A glutamate in a loop stands out from an otherwise largely helical site on 5-carboxymethyl-2-hydroxymuconate isomerase from an unclassified Rhizobacter, the target of this nanobody (VHH). All structures and binding changes described here were predicted by computation, not observed in experiments.

Target sequence: MPVERMMRAVHDAALASELFTVGDVKIRVLVHEHSLVGGINADFVHVFAYVLTGRSEAERKTLSAGIVRGLAALMPAVQAVSCDVREMDRATFSNRRNAGID

Starting nanobody: EVQLQASGGGLVQAGGSLRLSCAASGSDFVIFIMAWYRQSPGKERELVAKSIIERLTYADSVKGRFTISNDAAKNTVDLQMNSLKPEDTAVYYCNALVWNADGIDFSLYDVWGQGTQVTVSS

Modelled complex:
């Protein structure tokens, strides 16, 4: 599947979850040459989604399930599609604004 | 292409109950969000209830009285409306946000059903 469409599917699912402003959604893809699924040469897709703390378990589930539904719709032949949502600690997270640059 | 068909409207006495149902049909789509909106005469269409995957959201005016539920196997979303008030009188619209999965133009888009009239008498 084209990498650009995968990124758009993840982007659109993330925005439709209503958890982010558009500028907060950043996506990149790493493509591996070799992969096994159950001991067989096969493709799989796994998404690591990092969000700041403060969202409920239900909100985080909405994000991961929405991403998986979008990617599965795009790539119906890829059986192994998953998304894991991990929380970043607000107290230790830094960006340009809270580091005093903007 | 996907179509939404809403049903279950009607006339009911204040304090009564109604159940609205919305069924999605068609091919090459995956549902992401299903929702109910309503529009009273002279007012803008407003969100009543929304189901984003498993996350349920309600307008403040209906919390505790209305329950949205979905059945992924049937591609349906229902709105159970209890303790109805005259202020709930409106045309109710079903809405879905769907992935177009036809293999040609992959996109996420809105679909609207026809409205169904709900009238609550005093």
């Amino acid at each position: 599947m084209p990498v650009e469409r995968m990124m758009r599917a993840v982007h659109d699912a993330a925005l439709a979850s209503e958890l982010f402003t558009v500028g907060d959604v950043k996506i990149r893809v790493l493509v591996h040459e070799h992969s096994l699924v159950g001991g067989i040469n096969a493709d799989f897709v796994h998404v690591f989604a990092y969000v700041l703390t403060g969202r409920s378990e239900a909100e985080r589930k909405t994000l991961s399930a929405g991403i998986v539904r979008g990617l599965a719709a795009l790539m119906p032949a890829v059986q192994a599609v998953s998304c894991d949502v991990r929380e970043m600690d607000r107290a230790t997270f830094s960006n340009r604004r809270n580091a005093g640059i903007d | 292409e996907v179509q939404l068909q809403a049903s279950g409207g009607g006339l009911v006495q204040a304090g009564g109950s109604l159940r609205l149902s919305c069924a999605a049909s068609g091919s090459d789509f995956v549902i992401f969000i299903m929702a109910w909106y309503r529009q009273s005469p002279g007012k803008e269409r407003e969100l009543v209830a929304k189901s984003i995957i498993e996350r349920l959201t309600y307008a403040d005016s209906v919390k505790g009285r209305f329950t949205i539920s979905n059945d992924a196997a049937k591609n349906t979303v229902d709105l159970q409306m209890n303790s109805l008030k005259p202020e709930d009188t409106a045309v109710y619209y079903c809405n879905a946000l769907v992935w177009n999965a036809d293999g040609i133009d992959f996109s996420l888009y809105d679909v609207w059903g026809q409205g169904t009239q709900v009238t609550v008498s005093s």

Residues are numbered sequentially along each chain, not by an antibody convention. Every mutant was made from, and compared with, the best design so far.

## Mutant 1: I53A

With I53A, the modelled complex seemed far more loosely bound. Ile53, in the binder's CDR2, had rested against the target's Ala65 and Arg69, whereas the alanine mutant could not be placed reliably. A methyl group was probably too small to cover this stretch of helix.

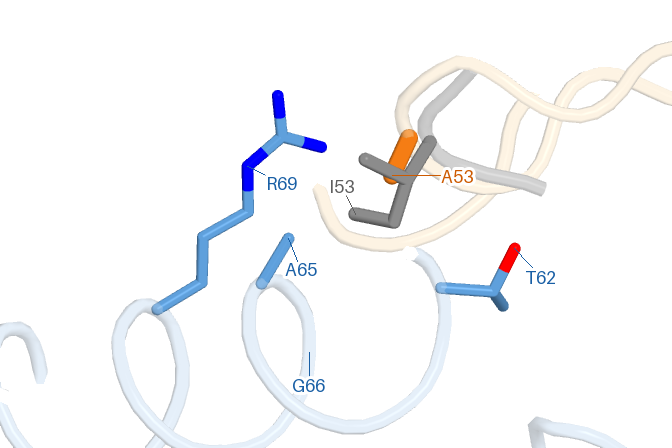
I53A near the target's Ala65 and Arg69, with the old side chain gray, the new one orange and target residues blue. These views use one predicted model apiece and draw its polar contacts as dashes; the description keeps to bonds found in a majority of the models.

## Mutant 2: R55A

The binder bearing R55A was predicted to engage the target less tightly. Its CDR2 Arg55 had formed a salt bridge with the target's loop glutamate, Glu18, hydrogen-bonded to the Ser17 backbone and leaned on Glu59. Alanine offers neither charge nor reach, and the mutant's position was uncertain.

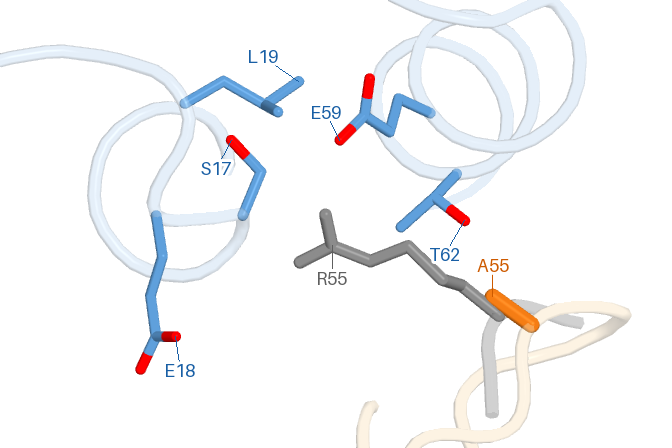
R55A beside the target's Ser17, Glu18 and Glu59.

## Mutant 3: R55N

Upon R55N, the complex was expected to form less readily, again without a dependable binding mode. Asparagine can donate hydrogen bonds but is short and neutral. Together with the alanine result, this suggested that the acidic patch called for arginine's length, its charge or both.

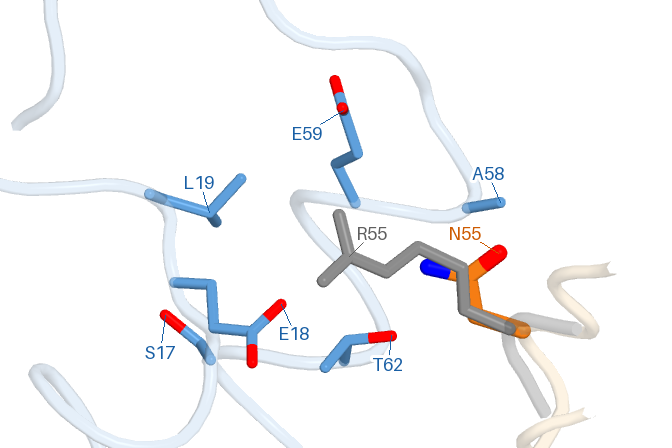
R55N beside the target's Ser17, Glu18 and Glu59.

## Mutant 4: I52R

I52R appeared to leave predicted affinity much lower. The binder's Ile52, in CDR2, had nestled against the target's Glu18 and Thr62; with arginine, no clear arrangement emerged. Despite the nearby acid, a long, charged side chain may have fitted poorly where a compact one had sat.

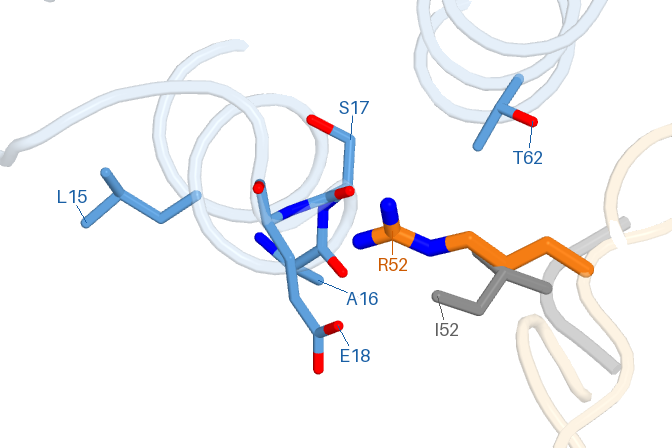
I52R, laid onto the earlier design's pose, near the target's Glu18 and Thr62.

## Mutant 5: K50L

K50L was classed as strongly affinity-reducing in the prediction. Leucine removed the salt bridge between the binder's CDR2 Lys50 and the target's Glu18, and the mutant found no convincing placement. Here the positive charge probably mattered. The starting design remained the best so far.

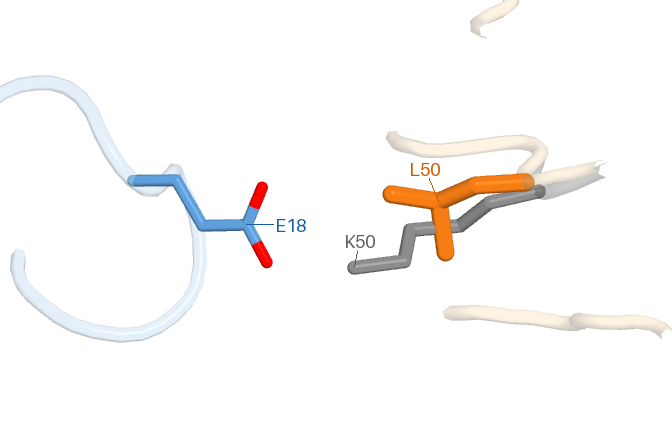
K50L, laid onto the earlier design's pose, near the target's Glu18.

## Mutant 6: I104R

With I104R, the modelled complex seemed about as tightly bound. Isoleucine and arginine at this binder CDR3 position both only grazed the target's Arg5, so the added charge presumably had little to act on. The mutation was not kept.

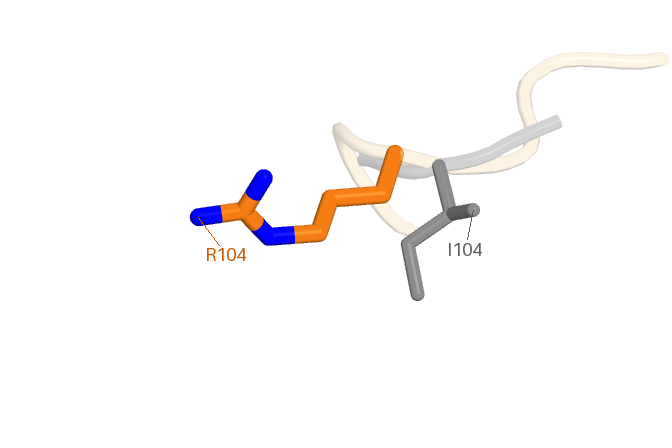
I104R, with no target residue close enough to be drawn.

## Mutant 7: F106A

The binder bearing F106A was predicted to hold the target about as tightly as before. Its CDR3 Phe106 had touched the target's Ala9, Ala73 and Leu74; alanine reached only Leu74. Meanwhile the binder's Ile104 gained a backbone hydrogen bond to the target's Arg5, perhaps offsetting the loss. Phenylalanine stayed, although its ring looked dispensable in this design.

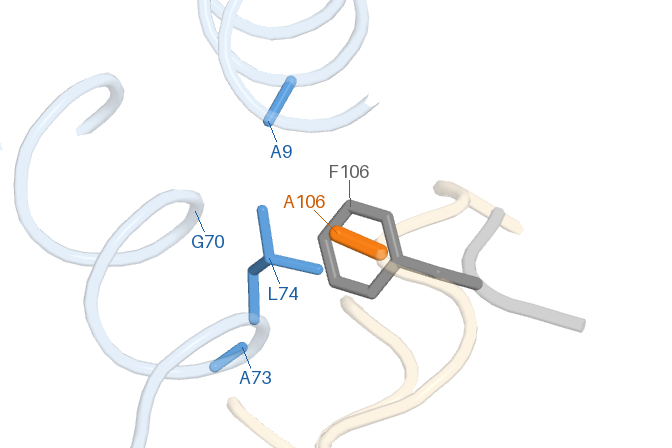
F106A among the target's Ala9, Ala73 and Leu74.

## Mutant 8: K50R/I52N/F106W

Upon K50R/I52N/F106W, the complex was expected to form far less readily. The binder could no longer be positioned with confidence, leaving in doubt the contacts of residue 50 with the target's Glu18, residue 52 with Glu18 and Thr62, and residue 106 with Ala9, Ala73 and Leu74. A reshaped cation, a polar replacement for isoleucine and a larger ring arrived together, so none could be blamed alone.

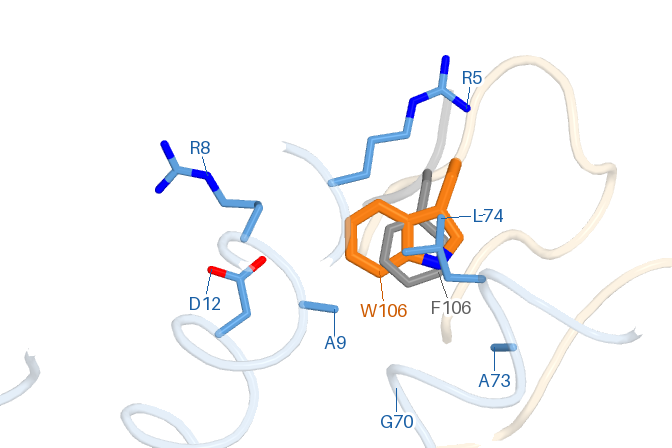
F106W near the target's Ala9, Ala73 and Leu74.

## Mutant 9: S107G

S107G appeared to leave predicted affinity higher, giving a new best design so far. Neither serine nor glycine at this binder position made lasting contact with the target, so contacts did not explain the gain. Glycine permits unusual backbone angles and may have let CDR3 settle more comfortably.

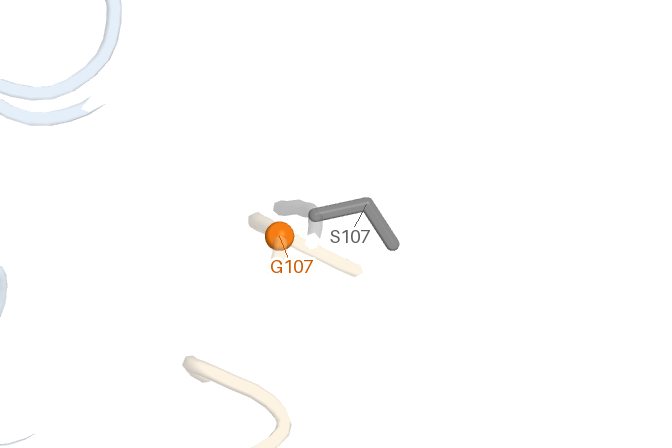
S107G, with no target residue close enough to be drawn.

## Mutant 10: A101V

A101V was classed as strongly affinity-enhancing in the prediction and was carried forward. The binder's CDR3 Ala101 had touched only the target's Ala73. Valine also reached Leu74, and its backbone hydrogen-bonded to Arg5. The branched side chain plausibly covered this hydrophobic patch better.

The wider interface shifted too. The binder's Ile52 met the target's Ser17, Ile53 moved from Ala65 to Gly66, and Glu54 formed a salt bridge with Arg69. The binder's Ile31 lost its backbone hydrogen bond to Arg69, and Trp99 left Ala13.

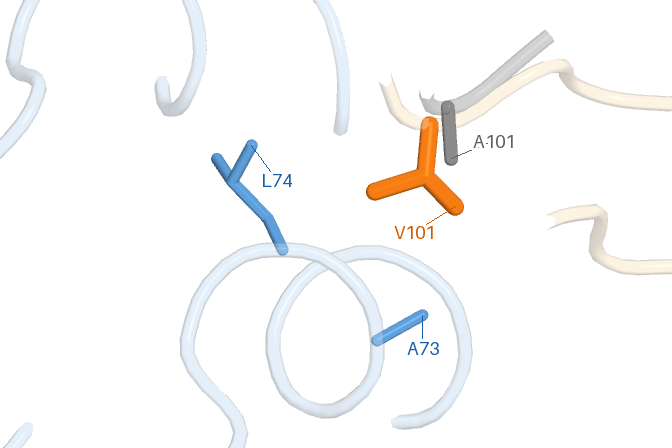
A101V beside the target's Ala73 and Leu74, with the old binder laid onto the new pose.

## Mutant 11: I104P

With I104P, the modelled complex seemed about as tightly bound, and isoleucine was retained. Neither residue made a persistent contact with the target. Having accepted both arginine and proline, this binder position appeared permissive.

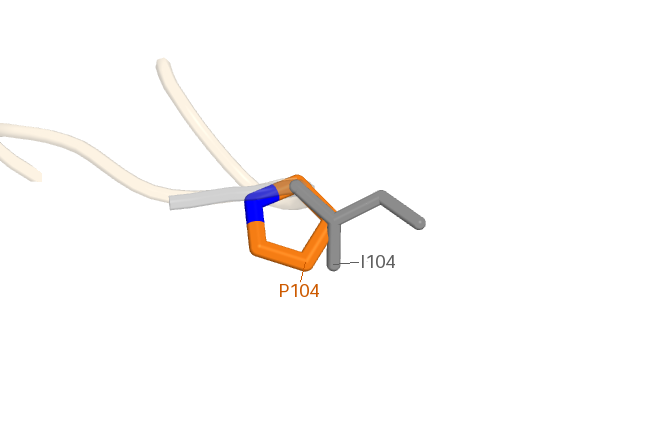
I104P, with no target residue close enough to be drawn.

## Mutant 12: D28N/T57K/Y109R

The binder bearing D28N/T57K/Y109R was predicted to engage the target more tightly and became the best design so far. In its CDR2, Lys57 formed a salt bridge with the target's Glu18, where threonine had made no regular contact. The binder's Ile33 also came to rest on Glu18. Positions 28 in CDR1 and 109 in CDR3 lacked stable contacts before and after. The new salt bridge was an appealing explanation, but all three mutations made the binder more positive, and none was tested alone.

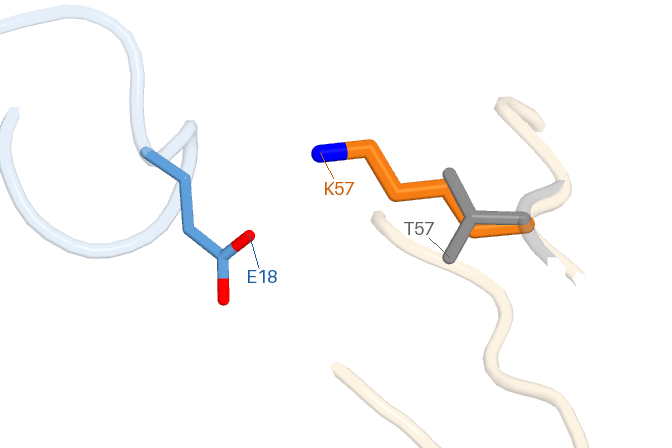
T57K beside the target's Glu18.

## Mutant 13: V30Y

Upon V30Y, the complex was expected to form far less readily. The binder's CDR1 Val30 had leaned on the target's Arg69, whereas tyrosine lay against Ala73. The binder's Ile31, Ile53 and Trp99 regained the contacts lost with A101V, while Ile33, Ile52 and Ile53 parted from the target's Glu18, Ser17 and Gly66, respectively. The bulky ring may have pushed the binder back toward its earlier, less favorable seating.

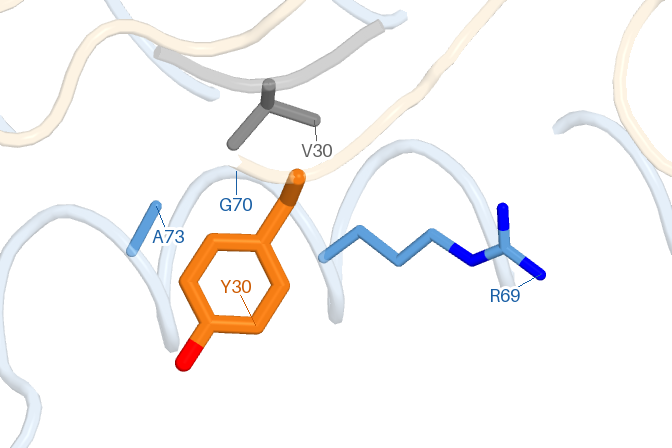
V30Y near the target's Arg69 and Ala73.

## Mutant 14: E54D

E54D appeared to leave predicted affinity about where it was. Both acids at this binder CDR2 position formed a salt bridge with the target's Arg69, suggesting tolerance for a shorter side chain of the same charge. The binder's Val101 regained a backbone hydrogen bond to the target's Arg5, which had lapsed, without evident benefit. Glutamate stayed.

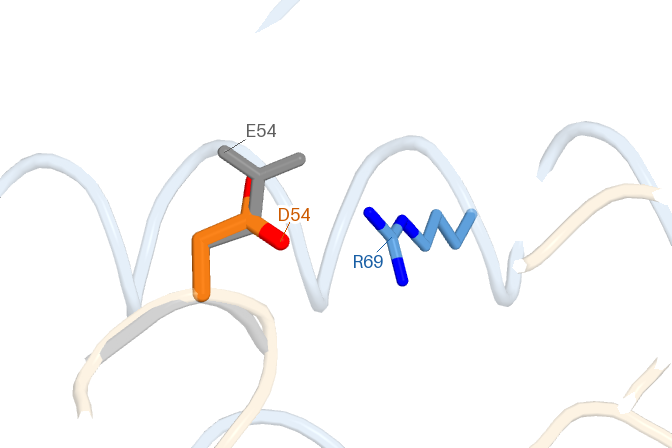
E54D beside the target's Arg69.

## Mutant 15: I52F

I52F was classed as affinity-reducing in the prediction. The binder's Ile52 had contacted the target's Ser17 and Glu18; phenylalanine kept Glu18 but exchanged Ser17 for Thr62. Its neighbors moved as well: Ile53 traded the target's Thr62 and Gly66 for Ala65, Ile33 left Glu18, and Glu54 gained contact with Lys61 and a backbone hydrogen bond to Thr62. Like arginine earlier, the ring may have been too large for this spot.

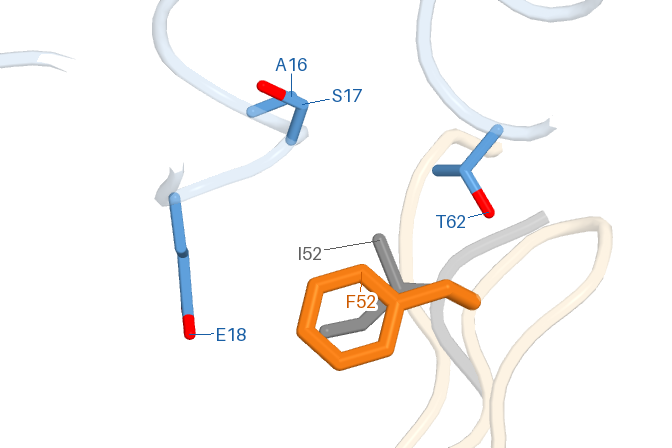
I52F among the target's Ser17, Glu18 and Thr62.

## Mutant 16: G107S

With G107S, the modelled complex seemed far more loosely bound. The binder's Gly107 had brushed the target's Asp12, and the restored serine made no sustained contact. The binder's Phe106 gained the target's Ala9 and Leu74, but Trp99 lost Leu74, and both Val30 and Glu54 lost Arg69. This reversal supported the idea that glycine helped indirectly, through the shape of CDR3.

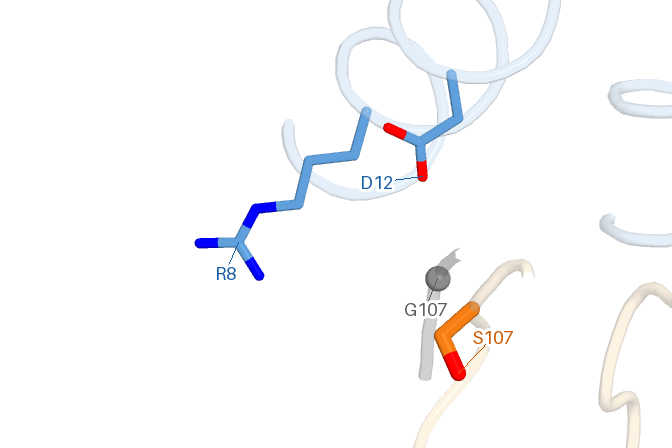
G107S near the target's Arg8 and Asp12.

## The resulting design

The best design overall was mutant 12, carrying D28N/T57K/A101V/S107G/Y109R. It was predicted to bind far better than the starting nanobody, with a confidently modelled interface.

Final nanobody: EVQLQASGGGLVQAGGSLRLSCAASGSNFVIFIMAWYRQSPGKERELVAKSIIERLKYADSVKGRFTISNDAAKNTVDLQMNSLKPEDTAVYYCNALVWNVDGIDFGLRDVWGQGTQVTVSS

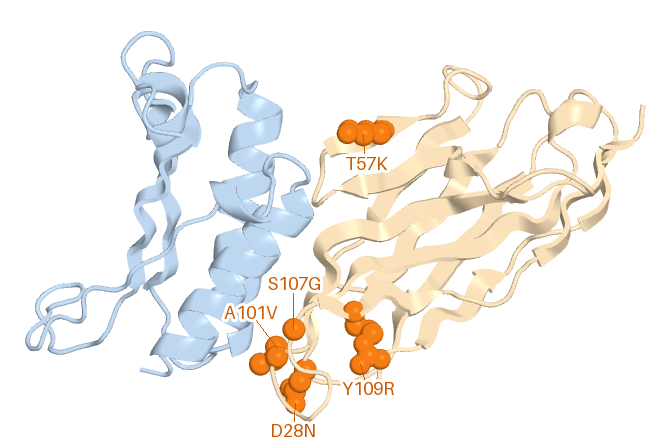
The whole final complex, with the target pale blue, the binder pale orange and side chains that differ from the start as orange spheres.

## What the target wanted

The predictions favored positive side chains around the target's Glu18 and Glu59: the binder's Lys50 and Arg55, and possibly Lys57. They also favored branched aliphatic residues, with Ile52 against the target's Ser17 and Glu18, Ile53 along Thr62, Gly66 and Arg69, and Val101 over Ala73 and Leu74. Opposite Arg69, they preferred valine to tyrosine at binder position 30 and accepted either acid at 54. Glycine was favored at 107, probably for its backbone freedom.

The binder's Phe32 and Trp99 covered small helical residues of the target, including Ala13 and Gly66 for the former and Ala9 and Gly70 for the latter, though neither was mutated. Binder position 104 tolerated change, as did 106 when trimmed to alanine. The predictions argued against removing the charge at 50 or 55, shrinking 53 to alanine, adding bulk at 30 or 52, and restoring serine at 107.